# Reading a nanobody interface, substitution by substitution

A phenylalanine sits on a helix of our target, an HD domain-containing protein from Bacillota, offering an aromatic ring amid a site rich in aspartates and asparagines. What should a nanobody present to such a surface?

Target sequence: MDDSSYSRQQLDDLFLKMIAYYAGDPKRIQHFTKVHSYARIIGVGEEMDAASLFILEAAAYTHDIGIKPAEEKYGSSDGKLQEQEGPIVAQKMLSELGFENYIIDRICYLIGHHHTYDNVEGLDYQVLIEADFLVNLYEDDINRNGIESAYKNIFRTDTGKRIFEEMFFGESEKS

Starting nanobody: DVQLQASGGGSVQAGGSLRLSCVASQNVNSFRLTGWYRQVPGSQRERVALILGIVEDYAGSVEGRFTISRDNAKNSIYLQMNNLKPEDSAVYYCRAKDNRSYWGQGTQVTVSS

A model of the two together, with the target as the first chain:
Amino acid sequence: MDDSSYSRQQLDDLFLKMIAYYAGDPKRIQHFTKVHSYARIIGVGEEMDAASLFILEAAAYTHDIGIKPAEEKYGSSDGKLQEQEGPIVAQKMLSELGFENYIIDRICYLIGHHHTYDNVEGLDYQVLIEADFLVNLYEDDINRNGIESAYKNIFRTDTGKRIFEEMFFGESEKS
Amino acid sequence: DVQLQASGGGSVQAGGSLRLSCVASQNVNSFRLTGWYRQVPGSQRERVALILGIVEDYAGSVEGRFTISRDNAKNSIYLQMNNLKPEDSAVYYCRAKDNRSYWGQGTQVTVSS
């Protein structure tokens, strides 16, 4: 009831704030909702500590927050512009929701690097990348060879690999 | 705003090679998805080769023969096409996508038997 209840409430408030932020864009809302679900369950399966899991879940909701300001300011939402603009908006939103500064700093770091796949630092960063790929491989209708390449080159966690295998390599369950 | 300019098409005999280039107005590593598509008149545009993040994906008909790459220093996306076949003849379009899609103007590839 205590710390987990407060953490869940902050995450629910953030989720509702992100829905309002992307009002009228159901594709974007569904995207970050799916990324959050995969990130949470992979993080649980990897036995992440409570603080790291909280950071990961918040980052999953907010990782694409930079699309809107990038498009508004520059007419482009390319990854560099998102990494530049996203942390600015996220800092303000998370502060208004009462997140602690050290948590905000890590979330903003993840937002600012979520298109960078070399030198991945930390399990939260790795899990976020895996969750985002699980969603994007389907949404972008990637062929079998690209799916196999992603499995080999992106996925590192045991839980992420197991989910990947069931989603993309899976067969009917045996009795 | 993002502009893409495709080039490198031409005529070649079956078994030959071509290299397509697509110059972007900004950093190609910044896009979540970059790629090449092709279209034969009267058909829908079909995927040929994509890069999603760092993951390469190919249509089955070109796997092993085509190689997609990016050169961030030159803001360019390439398609190396080897062992070309008459059925590879099409207009080839480059694409860059994050939230929006941006398309090049196309370059014609003609493979004669």

Every structure and binding outcome here is computed, and none has been checked by experiment. Residues are numbered sequentially along each chain, without an antibody numbering scheme.

## 1. K97Y

Problem: Lys97, in the binder's CDR3, forms a salt bridge with the target's Asp140. How is predicted binding affected by K97Y?

Solution: It isn't, really. The tyrosine only grazes target Lys27 and Asp140, while binder Leu50 gains contact with target Ile142. The bridge seems dispensable, or its loss is offset. We keep the starting design.

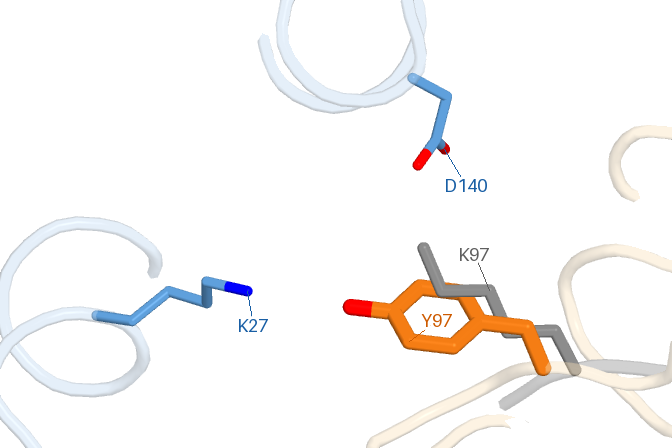
K97Y, with the old side chain in gray, the new one in orange, and target Lys27 and Asp140 in blue. These views use one predicted model apiece and draw its polar contacts as dashes; only those that persist from model to model count as bonds in the text.

## 2. Y58H

Problem: Tyr58, in CDR2, hydrogen-bonds through its backbone to target Asn143 and Asn145. Could Y58H weaken the interaction?

Solution: Unlikely; it is predicted to stay similar. Histidine keeps the bond to Asn143, though the Asn145 bond goes, as does one from binder Asp98 to target Gly79. A position that works through its backbone may care little which ring it carries. The starting design stays.

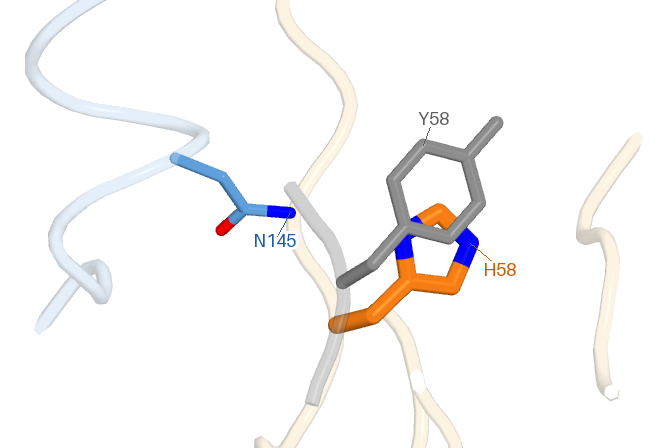
Y58H beside target Asn145.

## 3. D98E

Problem: Asp98, in CDR3, rests against target Ser77 and Asp78 and hydrogen-bonds to Gln82 and the Gly79 backbone. Is the D98E variant a poorer binder than the best design so far?

Solution: No, it is predicted to be a better one. Glutamate keeps the Ser77 and Gln82 contacts and reaches target Ile67. Its extra methylene probably improves the fit enough to outweigh lost backbone hydrogen bonds and the nearby negative charge of target Asp64. We carry D98E forward.

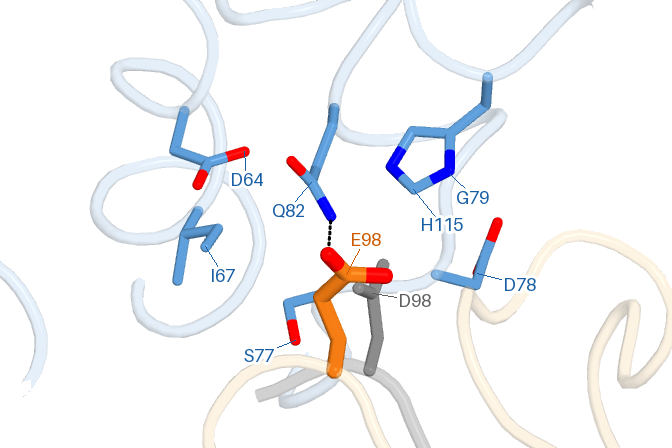
D98E among target Asp64, Ile67, Ser77 and Gln82.

## 4. D57L

Problem: Asp57, in CDR2, lies against target Ile142, Asn143 and Gly146, hydrogen-bonding to the backbone of the latter two and to the Asn143 side chain. How does D57L affect predicted binding?

Solution: Very negatively. The nanobody can no longer be placed reliably on the target. Leucine branches like aspartate, but its side chain accepts no hydrogen bonds, which is the likely trouble. Asp57 stays.

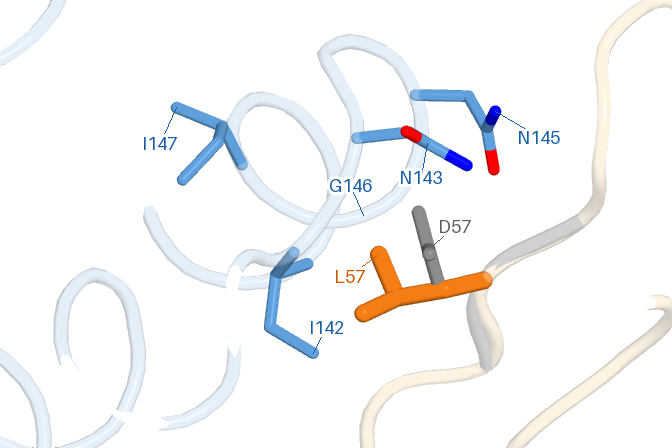
D57L laid onto the earlier design's pose, near target Ile142, Asn143 and Gly146.

## 5. N99D

Problem: Asn99, in CDR3, hydrogen-bonds to target Arg28 and touches Ile67. Could N99D weaken the interaction?

Solution: Unlikely; it is expected to strengthen it. Aspartate, nearly identical in shape, turns the Arg28 contact into a salt bridge, which plausibly outweighs repulsion from target Asp25. Elsewhere, binder Asn27 gains a hydrogen bond to target Asp78, while binder Gln26 loses its bond to target Ser76. N99D joins D98E.

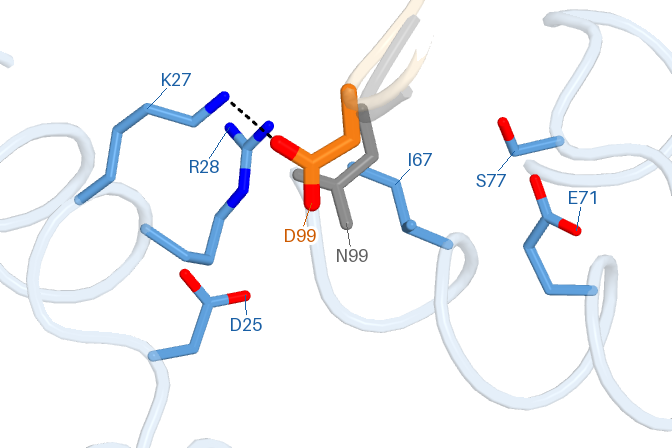
N99D with target Asp25, Arg28 and Ile67.

## 6. E98L

Problem: Binder Glu98 now touches target Ile67, Ser77 and Gln82 and hydrogen-bonds to Gln82 and His115, with the like-charged Asp64 close by. Is the E98L variant a poorer binder than the best design so far?

Solution: Yes, far poorer in the prediction, and no dependable binding arrangement emerges. Leucine would remove the repulsion along with the side-chain hydrogen bonds, and the bonds appear to matter more. We keep Glu98.

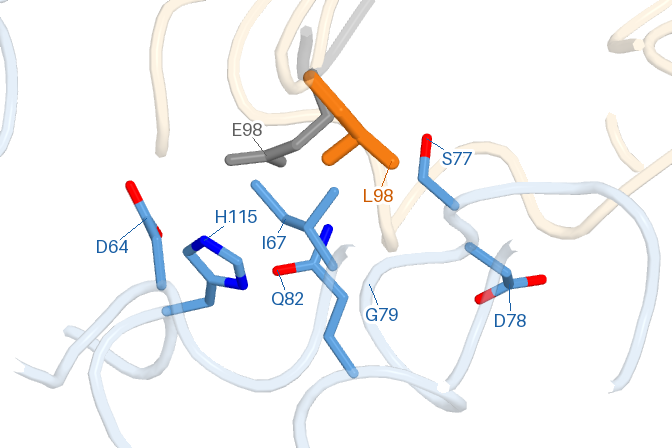
E98L with target Asp64, Ile67, Gln82 and His115.

## 7. R32M

Problem: Arg32, in CDR1, leans on target Asn136 and forms a salt bridge with Asp140. How is modelled binding affected by R32M?

Solution: It falls sharply. Methionine touches target His115, Phe133 and Asn136, but the bridge is gone, and binder Asn27 and Ser30 lose their hydrogen bonds to target Asp78. Added packing apparently cannot repay these polar losses. Arg32 remains.

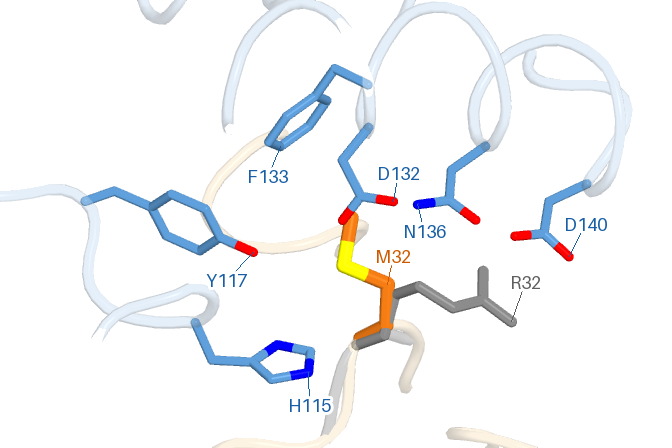
R32M near target His115, Phe133, Asn136 and Asp140.

## 8. R32Y

Problem: Take the binder's Arg32 again, with its contacts to target Asn136 and Asp140. Could R32Y weaken the interaction?

Solution: Yes, it is predicted to weaken it greatly. The modelled complex is too uncertain for us to read its contacts. Methionine and tyrosine differ in shape but are both neutral, suggesting that positive charge facing Asp140 matters here. We keep arginine.

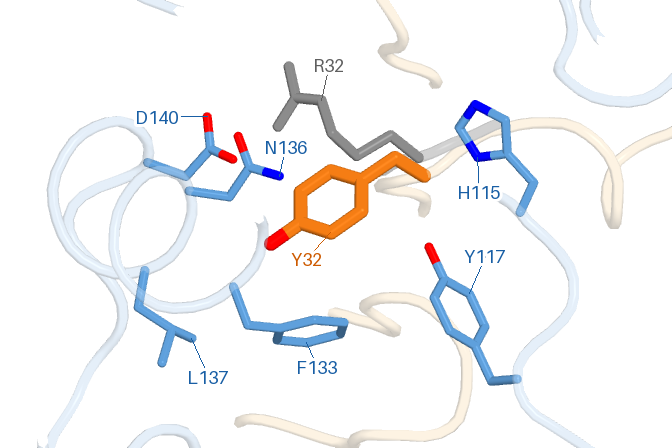
R32Y near target Phe133, Asn136 and Asp140.

## 9. L52V

Problem: Leu52, in CDR2, nestles among target Phe133, Asn136, Leu137 and Ile142. Is the L52V variant a poorer binder than the best design so far?

Solution: Yes, it is computed to be much poorer. Of those neighbours, valine reaches only Ile142, and binder Asn27 loses its bond to target Asp78. One carbon shorter, valine probably leaves this largely hydrophobic patch underfilled. Leu52 stays.

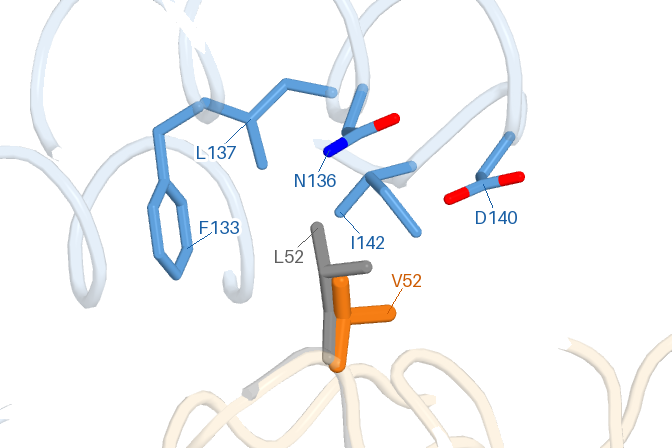
L52V against target Phe133, Asn136, Leu137 and Ile142.

## 10. S30H

Problem: Ser30, in CDR1, sits against target Gly79 and Lys80, hydrogen-bonding to their backbone and to Asp78. What does S30H do to predicted binding?

Solution: It harms it badly. Histidine touches Asp78 and Lys80 and retains the backbone-to-backbone bond with Gly79, but serine's side-chain bonds vanish, and binder Asn27 lets go of Asp78. A small hydroxyl seems to fit where a ring cannot make the same bonds. We retain Ser30.

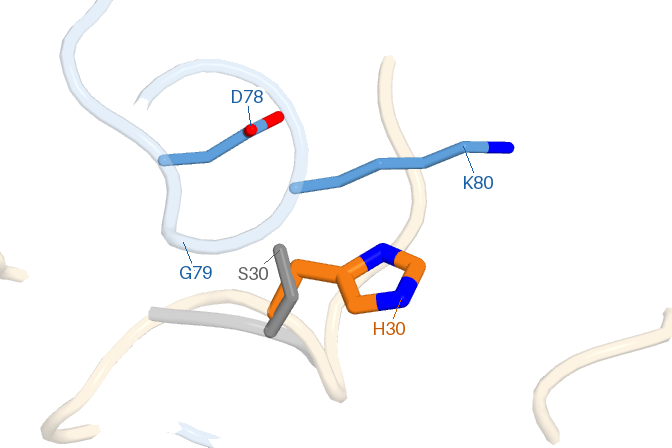
S30H beside target Asp78, Gly79 and Lys80.

## 11. E98R

Problem: Binder Glu98 bonds to target Gln82 and His115 while sitting near the negative Asp64. Could reversing its charge with E98R weaken the interaction?

Solution: Yes, a large loss is predicted, with no trustworthy placement of the nanobody. Arginine could in principle pair with Asp64, but it is bulkier and donates hydrogen bonds where glutamate accepts them, so it probably suits the other neighbours poorly. Glu98 stays.

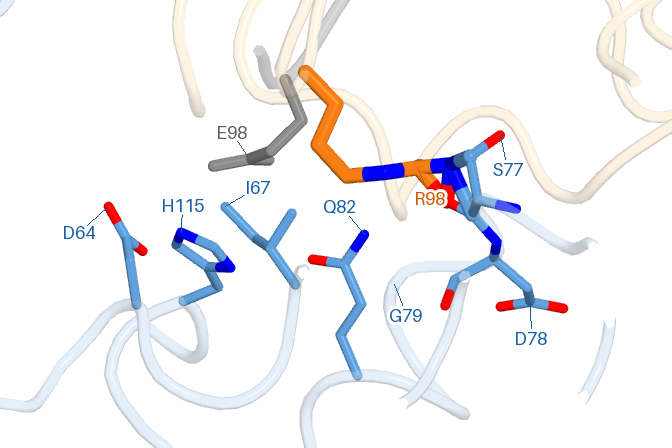
E98R with target Asp64, Gln82 and His115.

## 12. G53Y

Problem: Gly53, in CDR2, only brushes target Tyr117 and Phe133. Is the G53Y variant a poorer binder than the best design so far?

Solution: No, it is predicted to bind better. Tyrosine lies against target His115, Tyr117 and Phe133 and hydrogen-bonds to Asp132. It likely fills vacant space, with a ring for the aromatic surroundings and a hydroxyl for the acid. The gain comes even though binder Lys97 loses its bridge to target Asp140, echoing design 1. G53Y joins D98E and N99D.

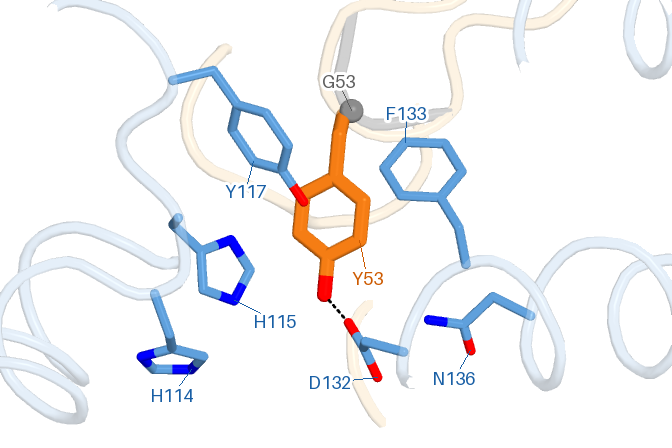
G53Y among target His115, Tyr117, Asp132 and Phe133.

## 13. E98D

Problem: Binder Glu98 still reaches target Ile67 and Ser77 and bonds to Gln82 and His115. How is predicted binding affected by E98D, which restores the starting residue?

Solution: Negatively, by a wide margin. Aspartate resumes its original contacts but misses Ile67 and His115, and binder Asn27 parts from target Asp78 and Lys80. With charge unchanged, reach is the likely difference, as in design 3. We keep glutamate.

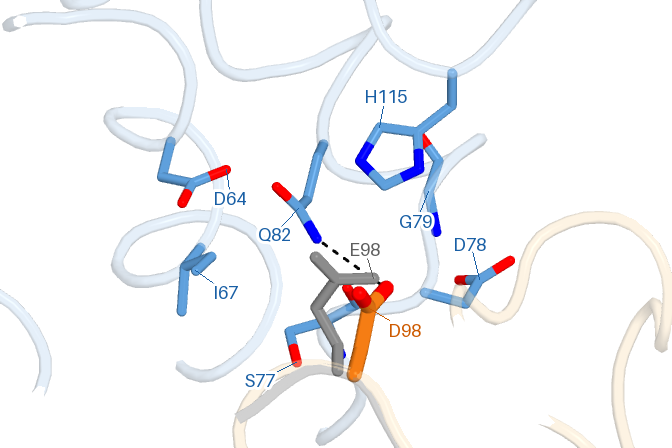
E98D with target Ile67, Ser77, Gln82 and His115.

## 14. E98P

Problem: Consider the same binder Glu98, hydrogen-bonded to target Gln82 and His115. Could E98P weaken the interaction?

Solution: Yes, it is expected to weaken it severely. Proline touches only target Ser77 and Asp78 and makes neither bond. Other contacts shift too: binder Asn27 leaves Asp78, and binder Arg32 comes near the like-charged target Arg28. Besides lacking a carboxylate, proline may bend the loop unfavorably. Glu98 remains.

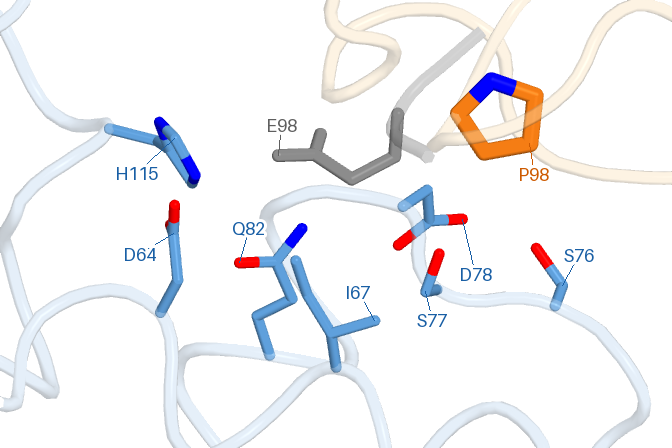
E98P near target Ser77, Asp78, Gln82 and His115.

## 15. D57Y

Problem: Binder Asp57 still touches target Ile142 and hydrogen-bonds to Asn143 and Gly146. Is the D57Y variant a poorer binder than the best design so far?

Solution: Yes, far poorer by prediction, and its position on the target is unresolved. Tyrosine can hydrogen-bond, unlike leucine, but presumably cannot imitate a compact carboxylate held close to the target's backbone. Asp57 stays.

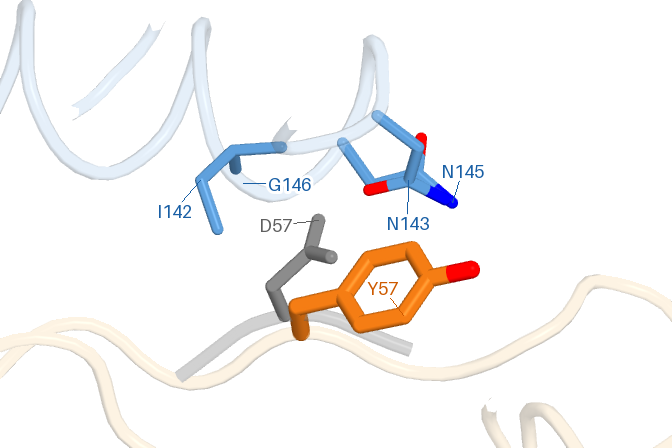
D57Y beside target Ile142, Asn143 and Gly146.

## What this target wants

The best design overall carries G53Y, D98E and N99D. It is predicted to bind far better than the start, and its interface is modelled with confidence.

Final nanobody: DVQLQASGGGSVQAGGSLRLSCVASQNVNSFRLTGWYRQVPGSQRERVALILYIVEDYAGSVEGRFTISRDNAKNSIYLQMNNLKPEDSAVYYCRAKEDRSYWGQGTQVTVSS

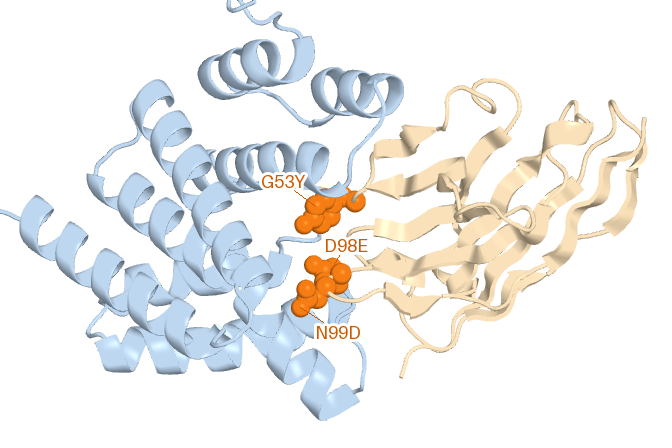
The whole final complex, with the target pale blue, the binder pale orange and the substituted side chains as orange spheres.

In CDR3, the predictions favor glutamate at 98, long enough to reach target Ile67 and His115 while bonding to Gln82, and aspartate at 99, paired with target Arg28. In CDR2, they favor leucine at 52 and tyrosine at 53 around target Phe133, and aspartate at 57 against the backbone of target Asn143 and Gly146. In CDR1, they favor a small hydroxyl at 30, beside target Asp78 to Lys80, and arginine at 32, facing target Asp140.

Binder positions 58 and 97 look more forgiving, though each is tested with only one substitution. The predictions argue against shortening Leu52, enlarging Ser30, neutralizing Arg32, making Asp57 hydrophobic or aromatic, or trading Glu98 for a shorter, nonpolar or positive residue. They favor adding bulk where there seems to be room, while preserving the close polar contacts around it.